The target was the phage XkdN-like protein from Acinetobacter.

Target sequence: MSLINKFLEITEKPRFEVVEVEKLGKIGLRLLTIETRDEWLEAQKNDPKTAFPILMKNTVCDPDSGELVLQELETEQLRKLPAMVEKDLFSKICKANGIKTQVEAKQEEELKNSEAGQN

Starting minibinder sequence: SMTIYEKLREALEEYVEESGDEDLSADDLMYEIYKIMADIYDQEKDYDKDEFYKVVRPKLKKFPEDVQDKILEITYEAYKYGGMAAMVGFDEN

The predicted pose of the binder on its target:
Amino acid sequence: MSLINKFLEITEKPRFEVVEVEKLGKIGLRLLTIETRDEWLEAQKNDPKTAFPILMKNTVCDPDSGELVLQELETEQLRKLPAMVEKDLFSKICKANGIKTQVEAKQEEELKNSEAGQN
Amino acid sequence: SMTIYEKLREALEEYVEESGDEDLSADDLMYEIYKIMADIYDQEKDYDKDEFYKVVRPKLKKFPEDVQDKILEITYEAYKYGGMAAMVGFDEN
Repeated sequence: MSLINKFLEITEKPRFEVVEVEKLGKIGLRLLTIETRDEWLEAQKNDPKTAFPILMKNTVCDPDSGELVLQELETEQLRKLPAMVEKDLFSKICKANGIKTQVEAKQEEELKNSEAGQN
Repeated sequence: SMTIYEKLREALEEYVEESGDEDLSADDLMYEIYKIMADIYDQEKDYDKDEFYKVVRPKLKKFPEDVQDKILEITYEAYKYGGMAAMVGFDEN
């Protein structure tokens, strides 16, 4: 298989992971592309209230088919998601995409200090 | 323009610089404020601005009042608009 065909294959076919999210149950999380990552990052700067809704719309999918399922909801509807569910969902989106956050770095640092077994 | 995370980090970096305390770290303060916000969200209440300030300001008493005001303004923006995701910074990959 040629390199250009490999490139086209990974760019044309949706990739997703199946996860369990508190109160939402089993869902799919499509991996971000350069395009959808950039859309999310731009919203964080220009219109913060739309940033997480944009992220959800571009990632949350049917766990069997990988089809996006939140595209028709308005920002205001999506922003009614309980904050604890948002926190869990966001963490799992980051994990699926290999995104390391400063919060995770601090939590790992605390865990290492605890595991050092200071008695 | 700056993200909510960048605004908060800038405010804390300015405070750390002005304090002259070598033991203070903006990263540690960012995490401390993140934990405060996570606790607020766990309460599952719908605070308006005045109620939010009333609940959060006591948790910020270690800071000078002008710094408290700046933190409150930024964290309220996160509370009402940005969510917990807005309180998190990322490494670029």

All structures and outcomes were computed rather than measured, with each effect judged by comparing predicted interfaces.

Round 1 made the replacement A85S, which gave a better predicted binder than the starting design. Ala85, in the loop following the binder's fourth helix, had rested against the target's Phe52 and Phe90 while its backbone formed a hydrogen bond to target Glu86. Serine kept these contacts and added a side-chain hydrogen bond to Glu86. It is only a hydroxyl group larger than alanine, so the likely benefit was a polar partner for the glutamate at little cost in space. The Ser85 variant became the working design.

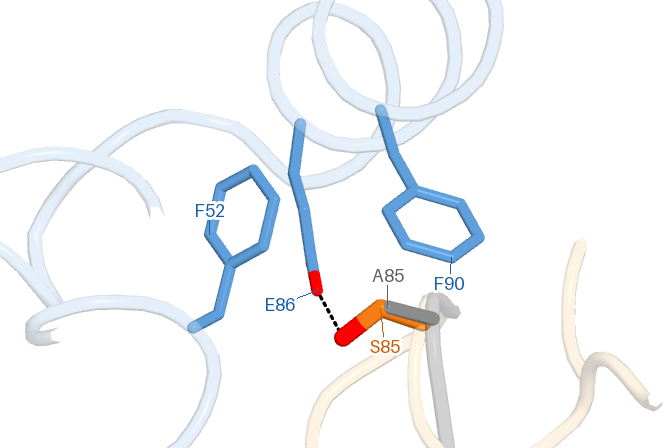
The A85S replacement, with the old binder side chain in gray, the new one in orange, and target residues Phe52, Glu86 and Phe90 in blue. Throughout, dashed lines are the polar contacts of just the one model drawn; the text counts only contacts that most of the models share.

Round 2 combined D27L with G83K, and the result was a far poorer predicted binder. In the binder, Asp27 of helix 2 had only grazed the target's Gln102 and Lys106, and the loop residue Gly83 had only grazed target Glu86. The variant could not be placed reliably on the target, so its contacts were unknown. Glycine allows backbone shapes that are difficult for other residues, and lysine may have distorted the loop, but the effect could not be separated from that of the new leucine. Neither replacement was kept.

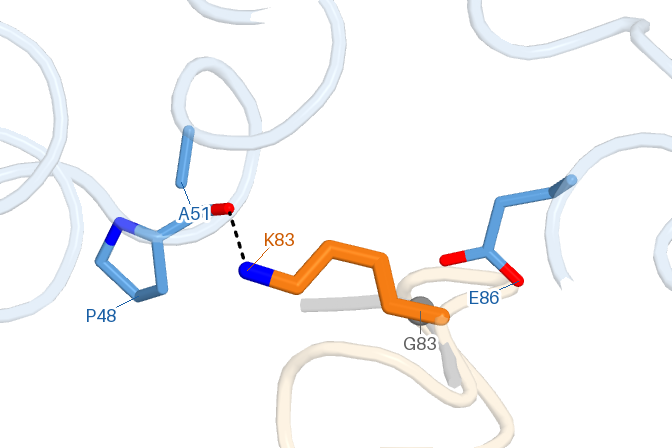
The binder's G83K replacement, shown with target residues Pro48, Ala51 and Glu86.

In round 3, D91T left predicted binding essentially unchanged. Asp91, farther along the same binder loop, had made a backbone-to-backbone hydrogen bond with the target's Lys100. Threonine preserved it, added a hydrogen bond to the Lys100 backbone and leaned against target Gln102. These additions brought no clear advantage, which suggested that the useful feature here was the main-chain pairing that either residue could supply. The working design retained Asp91.

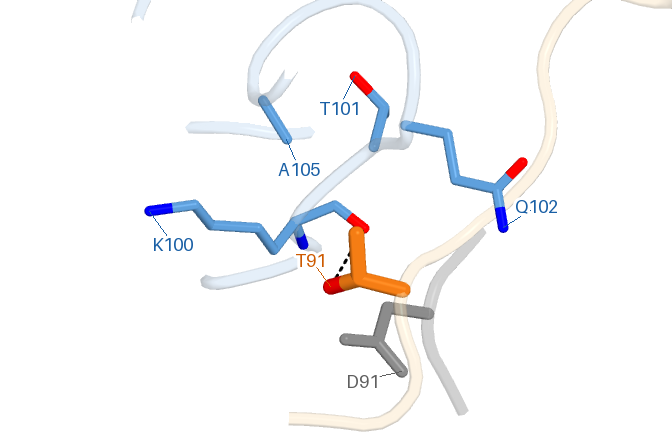
D91T in the binder, beside target residues Lys100, Thr101, Gln102 and Ala105.

G82D and S85R were tried together in round 4 and produced a much poorer predicted binder. Gly82, at the end of the binder's helix 4, had made only slight contact with the target's Pro48 and Glu86, whereas binder Ser85 had been tucked against target Phe52 and Phe90 and hydrogen-bonded to Glu86. No dependable arrangement of the complex emerged for the variant. Although arginine can pair with glutamate, its long side chain may not have fitted where serine did, and an aspartate at position 82 could have crowded or repelled Glu86. Either replacement might have been responsible, and both were discarded.

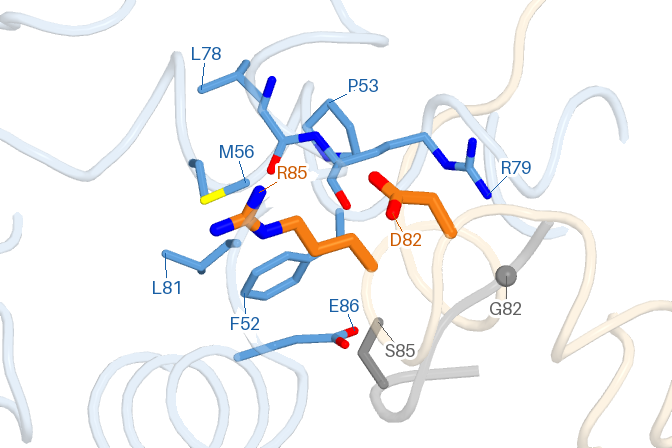
S85R and G82D, with the variant laid onto the earlier design's pose, among target residues including Phe52, Met56, Arg79 and Glu86.

Round 5 tested V88W, and this variant was a poorer predicted binder than the working design. The binder's loop residue Val88 had nestled among the target's Phe90, Thr101 and Val103. Tryptophan still reached Phe90 and Thr101 but exchanged Val103 for Glu104, while the binder's Tyr31 picked up a contact with Val103. The large indole ring apparently suited this mostly nonpolar patch less well than the compact, branched valine, which stayed in place.

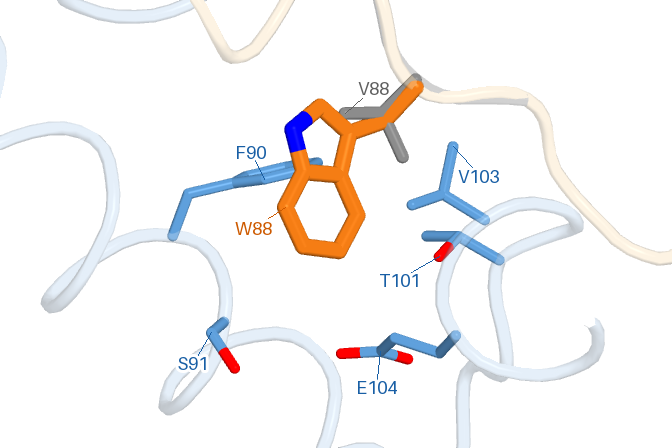
The binder's V88W replacement, with target residues Phe90, Ser91, Thr101, Val103 and Glu104.

With Y31K, round 6 yielded a far poorer predicted binder. Tyr31, on the binder's helix 2, had lain across Lys106, Gln107 and Glu110 of a target helix and formed a hydrogen bond to Glu110. The lysine variant's position on the target was too uncertain to interpret. Lysine could in principle have paired with Glu110, but it lacks the broad, flat surface of an aromatic ring and would have brought a positive charge near Lys106. Lost packing and charge repulsion were both plausible causes, and Tyr31 was retained.

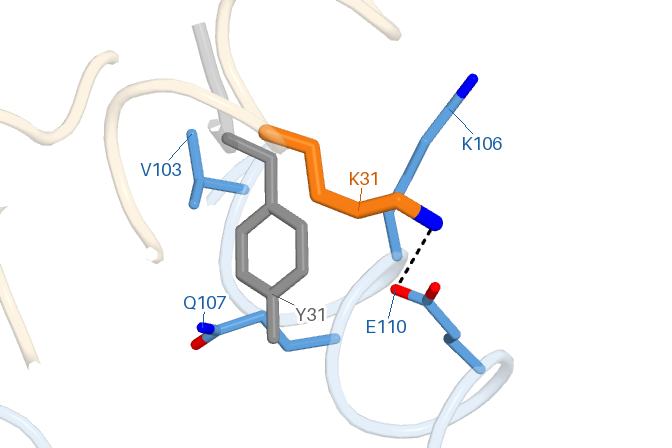
Y31K in the binder, shown with target residues Val103, Lys106, Gln107 and Glu110.

Round 7 introduced E92S, and the variant was neither a better nor a poorer predicted binder. Glu92, in the loop at the binder's C terminus, had merely brushed the target's Arg37, and serine found no consistent partner. Elsewhere, a hydrogen bond between binder Arg9 and target Gln102 disappeared. Glutamate and arginine carry opposite charges, but such a glancing encounter near a chain end probably contributed little. The replacement was not carried forward.

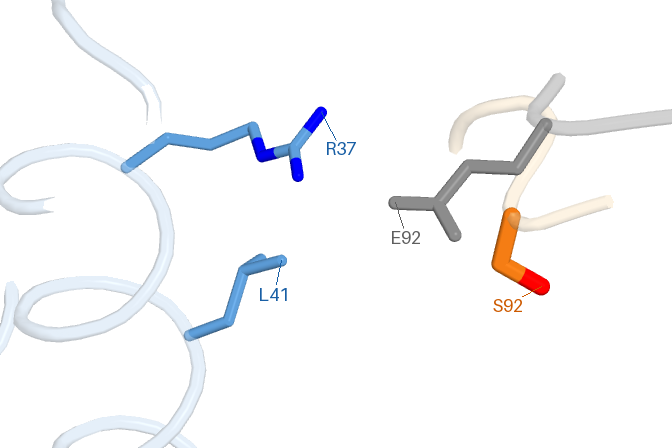
The binder's E92S replacement, with target residues Arg37 and Leu41.

E92D, in round 8, gave a predicted binder about equal to the working design. Aspartate kept the negative charge on a shorter side chain, yet the faint contact with target Arg37 gave way to no lasting contact at all. Since removing the charge and keeping it had much the same result, charge at binder position 92 seemed unimportant. Glu92 remained.

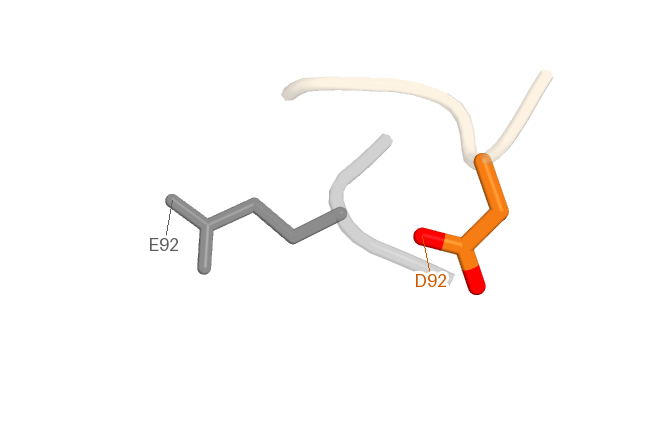
E92D, with the old binder laid onto the new pose and no target residue close enough to be drawn.

The replacement in round 9 was V88A, which made the design a poorer predicted binder. Alanine still touched the target's Phe90, but its lone methyl group no longer reached Thr101 or Val103. Both a larger and a smaller side chain had now fared worse at binder position 88, and both had lost the contact with target Val103. This pattern suggested that valine was well sized to span the patch, and the working design kept it.

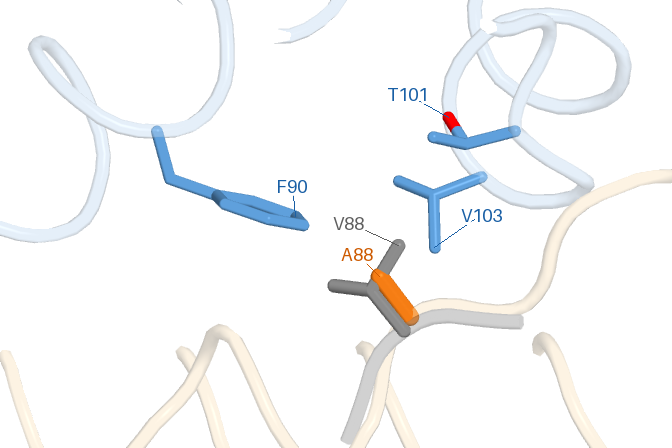
V88A in the binder, beside target residues Phe90, Thr101 and Val103.

Round 10 paired Y34W with E92Y and made no appreciable difference to predicted binding. Tyr34, on the binder's helix 2, had rested on the target's Val103, and tryptophan kept that contact while extending to target Lys87. Tyrosine at binder position 92 lost the glancing contact with target Arg37 and engaged nothing else steadily. The simplest reading was that position 34 had room for a larger aromatic ring without profiting from it, although opposing effects of the two replacements could not be excluded. Neither was adopted.

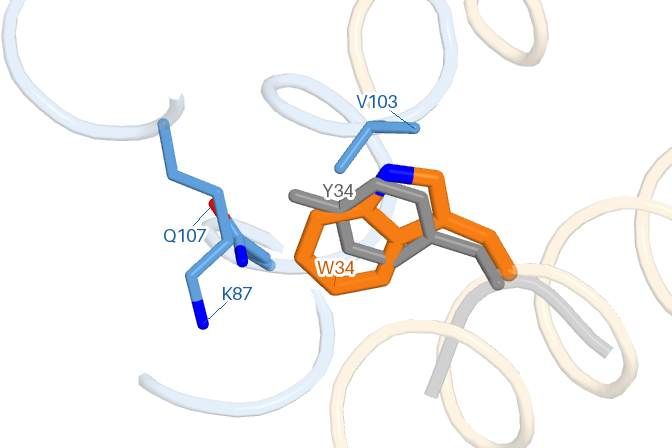
The binder's Y34W replacement, shown with target residues Lys87, Val103 and Gln107.

In round 11, the R9N variant was a comparable predicted binder to the working design. Arg9, on the binder's helix 1, had formed a hydrogen bond to the target's Gln102, whereas the shorter asparagine made no persistent contact. The binder's Tyr5 also lost its hydrogen bond to Gln102, and its Asp28 came near the similarly charged target Glu109. That these shifts cost so little suggested that the bonds from helix 1 to Gln102 were dispensable, as hydrogen bonds often are where water can replace them. The working design was left as it stood.

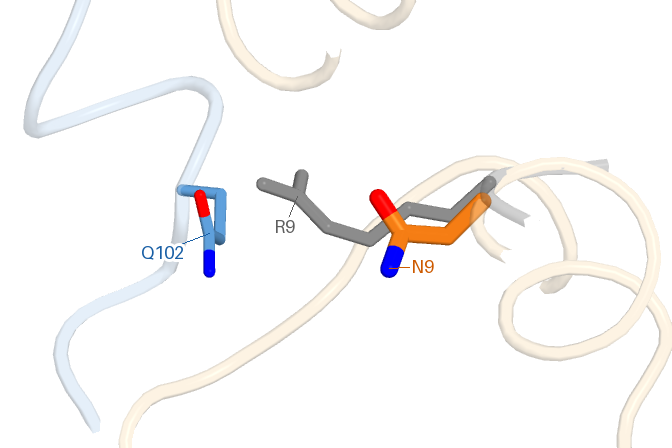
R9N in the binder, with target residue Gln102.

Round 12 tried R9P, and a far poorer predicted binder resulted. The variant had no trustworthy placement against the target. Loss of the hydrogen bond from binder Arg9 to target Gln102 was an unlikely explanation, because asparagine had given up the same bond without penalty. Proline, however, lacks the amide hydrogen needed for helical hydrogen bonding and restricts the backbone, so it probably disrupted helix 1 and the fold that presented the interface. Arg9 was kept.

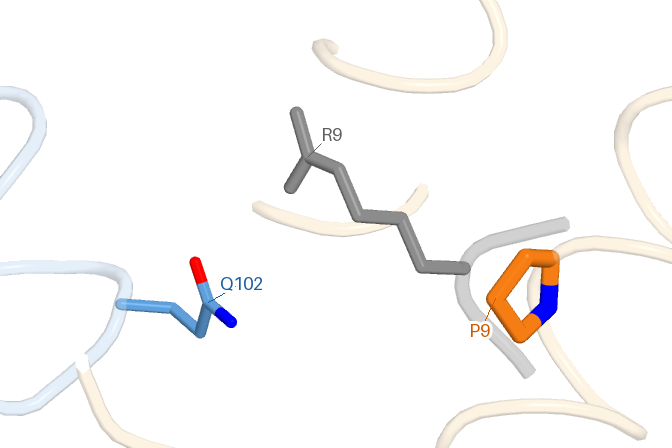
The binder's R9P replacement, shown with target residue Gln102.

S85V followed in round 13 and proved a poorer predicted binder. Valine lay against the target's Phe52, Glu86 and Phe90, but the side-chain and backbone hydrogen bonds that binder Ser85 had made to Glu86 were gone. The bond from binder Arg9 to target Gln102 was also lost, and a new salt bridge between binder Asp42 and target Lys87 did not make up the difference. Even alanine had maintained the backbone bond to Glu86, so the branched valine may have been bulky enough to shift the loop out of bonding position. Ser85 stayed.

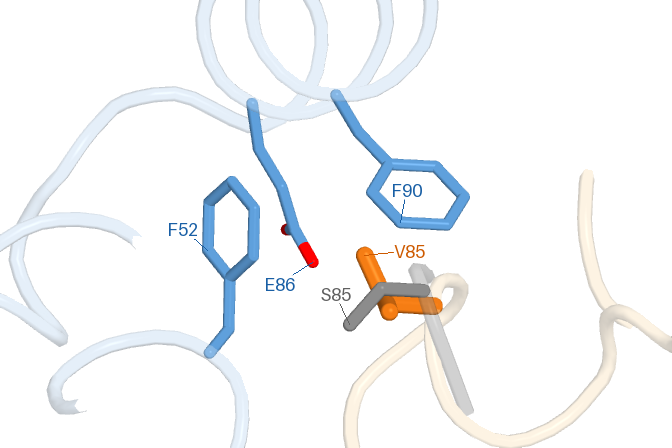
S85V in the binder, beside target residues Phe52, Glu86 and Phe90.

Round 14 brought A38E and Y41F together, giving a far better predicted binder. Both positions lay on the binder's helix 2. Ala38 had scarcely reached the target's Lys87, whereas glutamate lay against that lysine and formed a salt bridge with it. Phenylalanine at position 41 rested on target Ala83 as tyrosine had, so that contact did not need the hydroxyl group. Elsewhere, a salt bridge between binder Lys35 and target Glu110 was lost. The new charge pair with Lys87 was the most visible explanation for the gain, but neither replacement was tested alone, so the credit belonged to the pair. Both joined Ser85 in the working design.

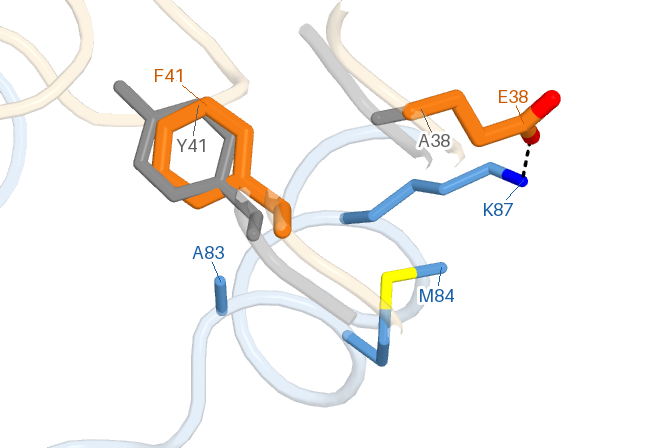
The binder's Y41F and A38E replacements, with target residues Ala83, Met84 and Lys87.

Round 15 made the replacement M30A, and the design became a better predicted binder. Neither methionine nor alanine at this position in the binder's helix 2 had any sustained contact with the target, and the hydrogen bond from binder Ser1 to the backbone of target Lys45 was lost. The contacts therefore did not explain the improvement. A smaller side chain might have let the binder's helices settle differently, though this was conjecture. Ala30 was carried forward.

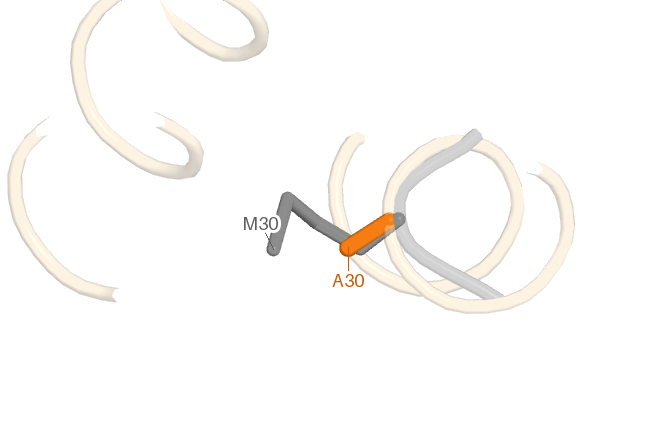
M30A in the binder, with no target residue near enough to be drawn.

In round 16, I4E and Y81I together made a much poorer predicted binder. Ile4, on the binder's helix 1, had sat against the target's Pro48, and glutamate did not hold that contact. On binder helix 4, Tyr81 had lain along target Lys49, while isoleucine instead touched Pro48 and made a backbone hydrogen bond to target Arg79. The binder's Ser1 also switched its hydrogen bond from target Asn46 to the backbone of Lys45. A charged side chain is a poor match for the nonpolar ring of proline, and isoleucine cannot offer lysine an aromatic face, so either change could have contributed. Both were rejected.

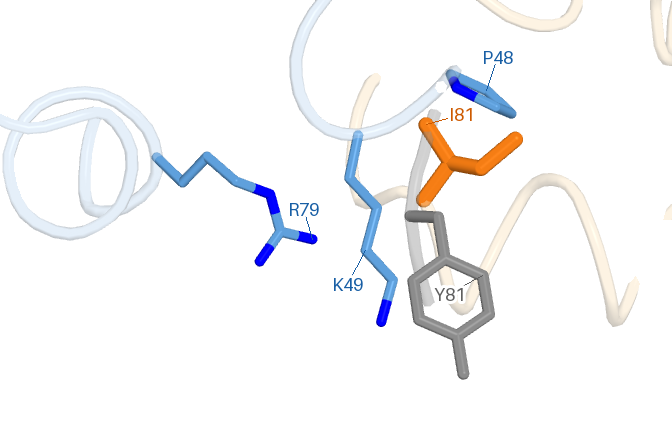
The binder's Y81I replacement, shown with target residues Pro48, Lys49 and Arg79.

The best design overall was the working design from round 15, which carried M30A, A38E, Y41F and A85S. It was a far better predicted binder than the starting design, and its interface was modelled with confidence.

Final sequence: SMTIYEKLREALEEYVEESGDEDLSADDLAYEIYKIMEDIFDQEKDYDKDEFYKVVRPKLKKFPEDVQDKILEITYEAYKYGGMSAMVGFDEN

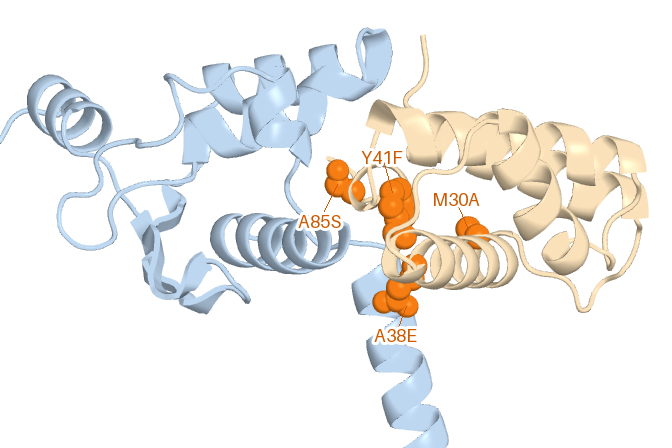
The whole final complex, with the target in pale blue, the binder in pale orange, and the side chains that differ from the start as orange spheres.

For this target, the predictions favored a binder whose C-terminal loop combined backbone hydrogen bonds with closely fitted side chains. The main chain of binder Met84 and Ser85 bonded to target Glu86, while binder Gly89 and Asp91 paired with the backbones of target Gln102 and Lys100. Position 85 did best with a small hydrogen-bond donor, and position 88 with a medium-sized nonpolar residue spanning the target's Phe90, Thr101 and Val103. The binder's own Phe90, which was never varied, lay against target Trp40, Ile99 and Thr101.

Along the binder's helix 2, the predictions favored tyrosine at position 31 against target Lys106 and Glu110, and accepted either tyrosine or tryptophan at position 34 over target Val103. They also favored the combination of glutamate at 38, facing target Lys87, and phenylalanine at 41, on target Ala83. Alanine was preferred to methionine at position 30 for reasons the contacts did not reveal. On the other helices, binder Ile4 and Tyr81 were best left against target Pro48 and Lys49.

The changes to avoid, by these predictions, were proline within helix 1, lysine at position 31, valine at 85, and a much larger or smaller residue at 88. Charged replacements for the binder's Ile4, Gly82, Gly83 or Ser85 were also suspect, although each was tested only alongside another change. The side chains tried at positions 91 and 92 made little difference to predicted binding.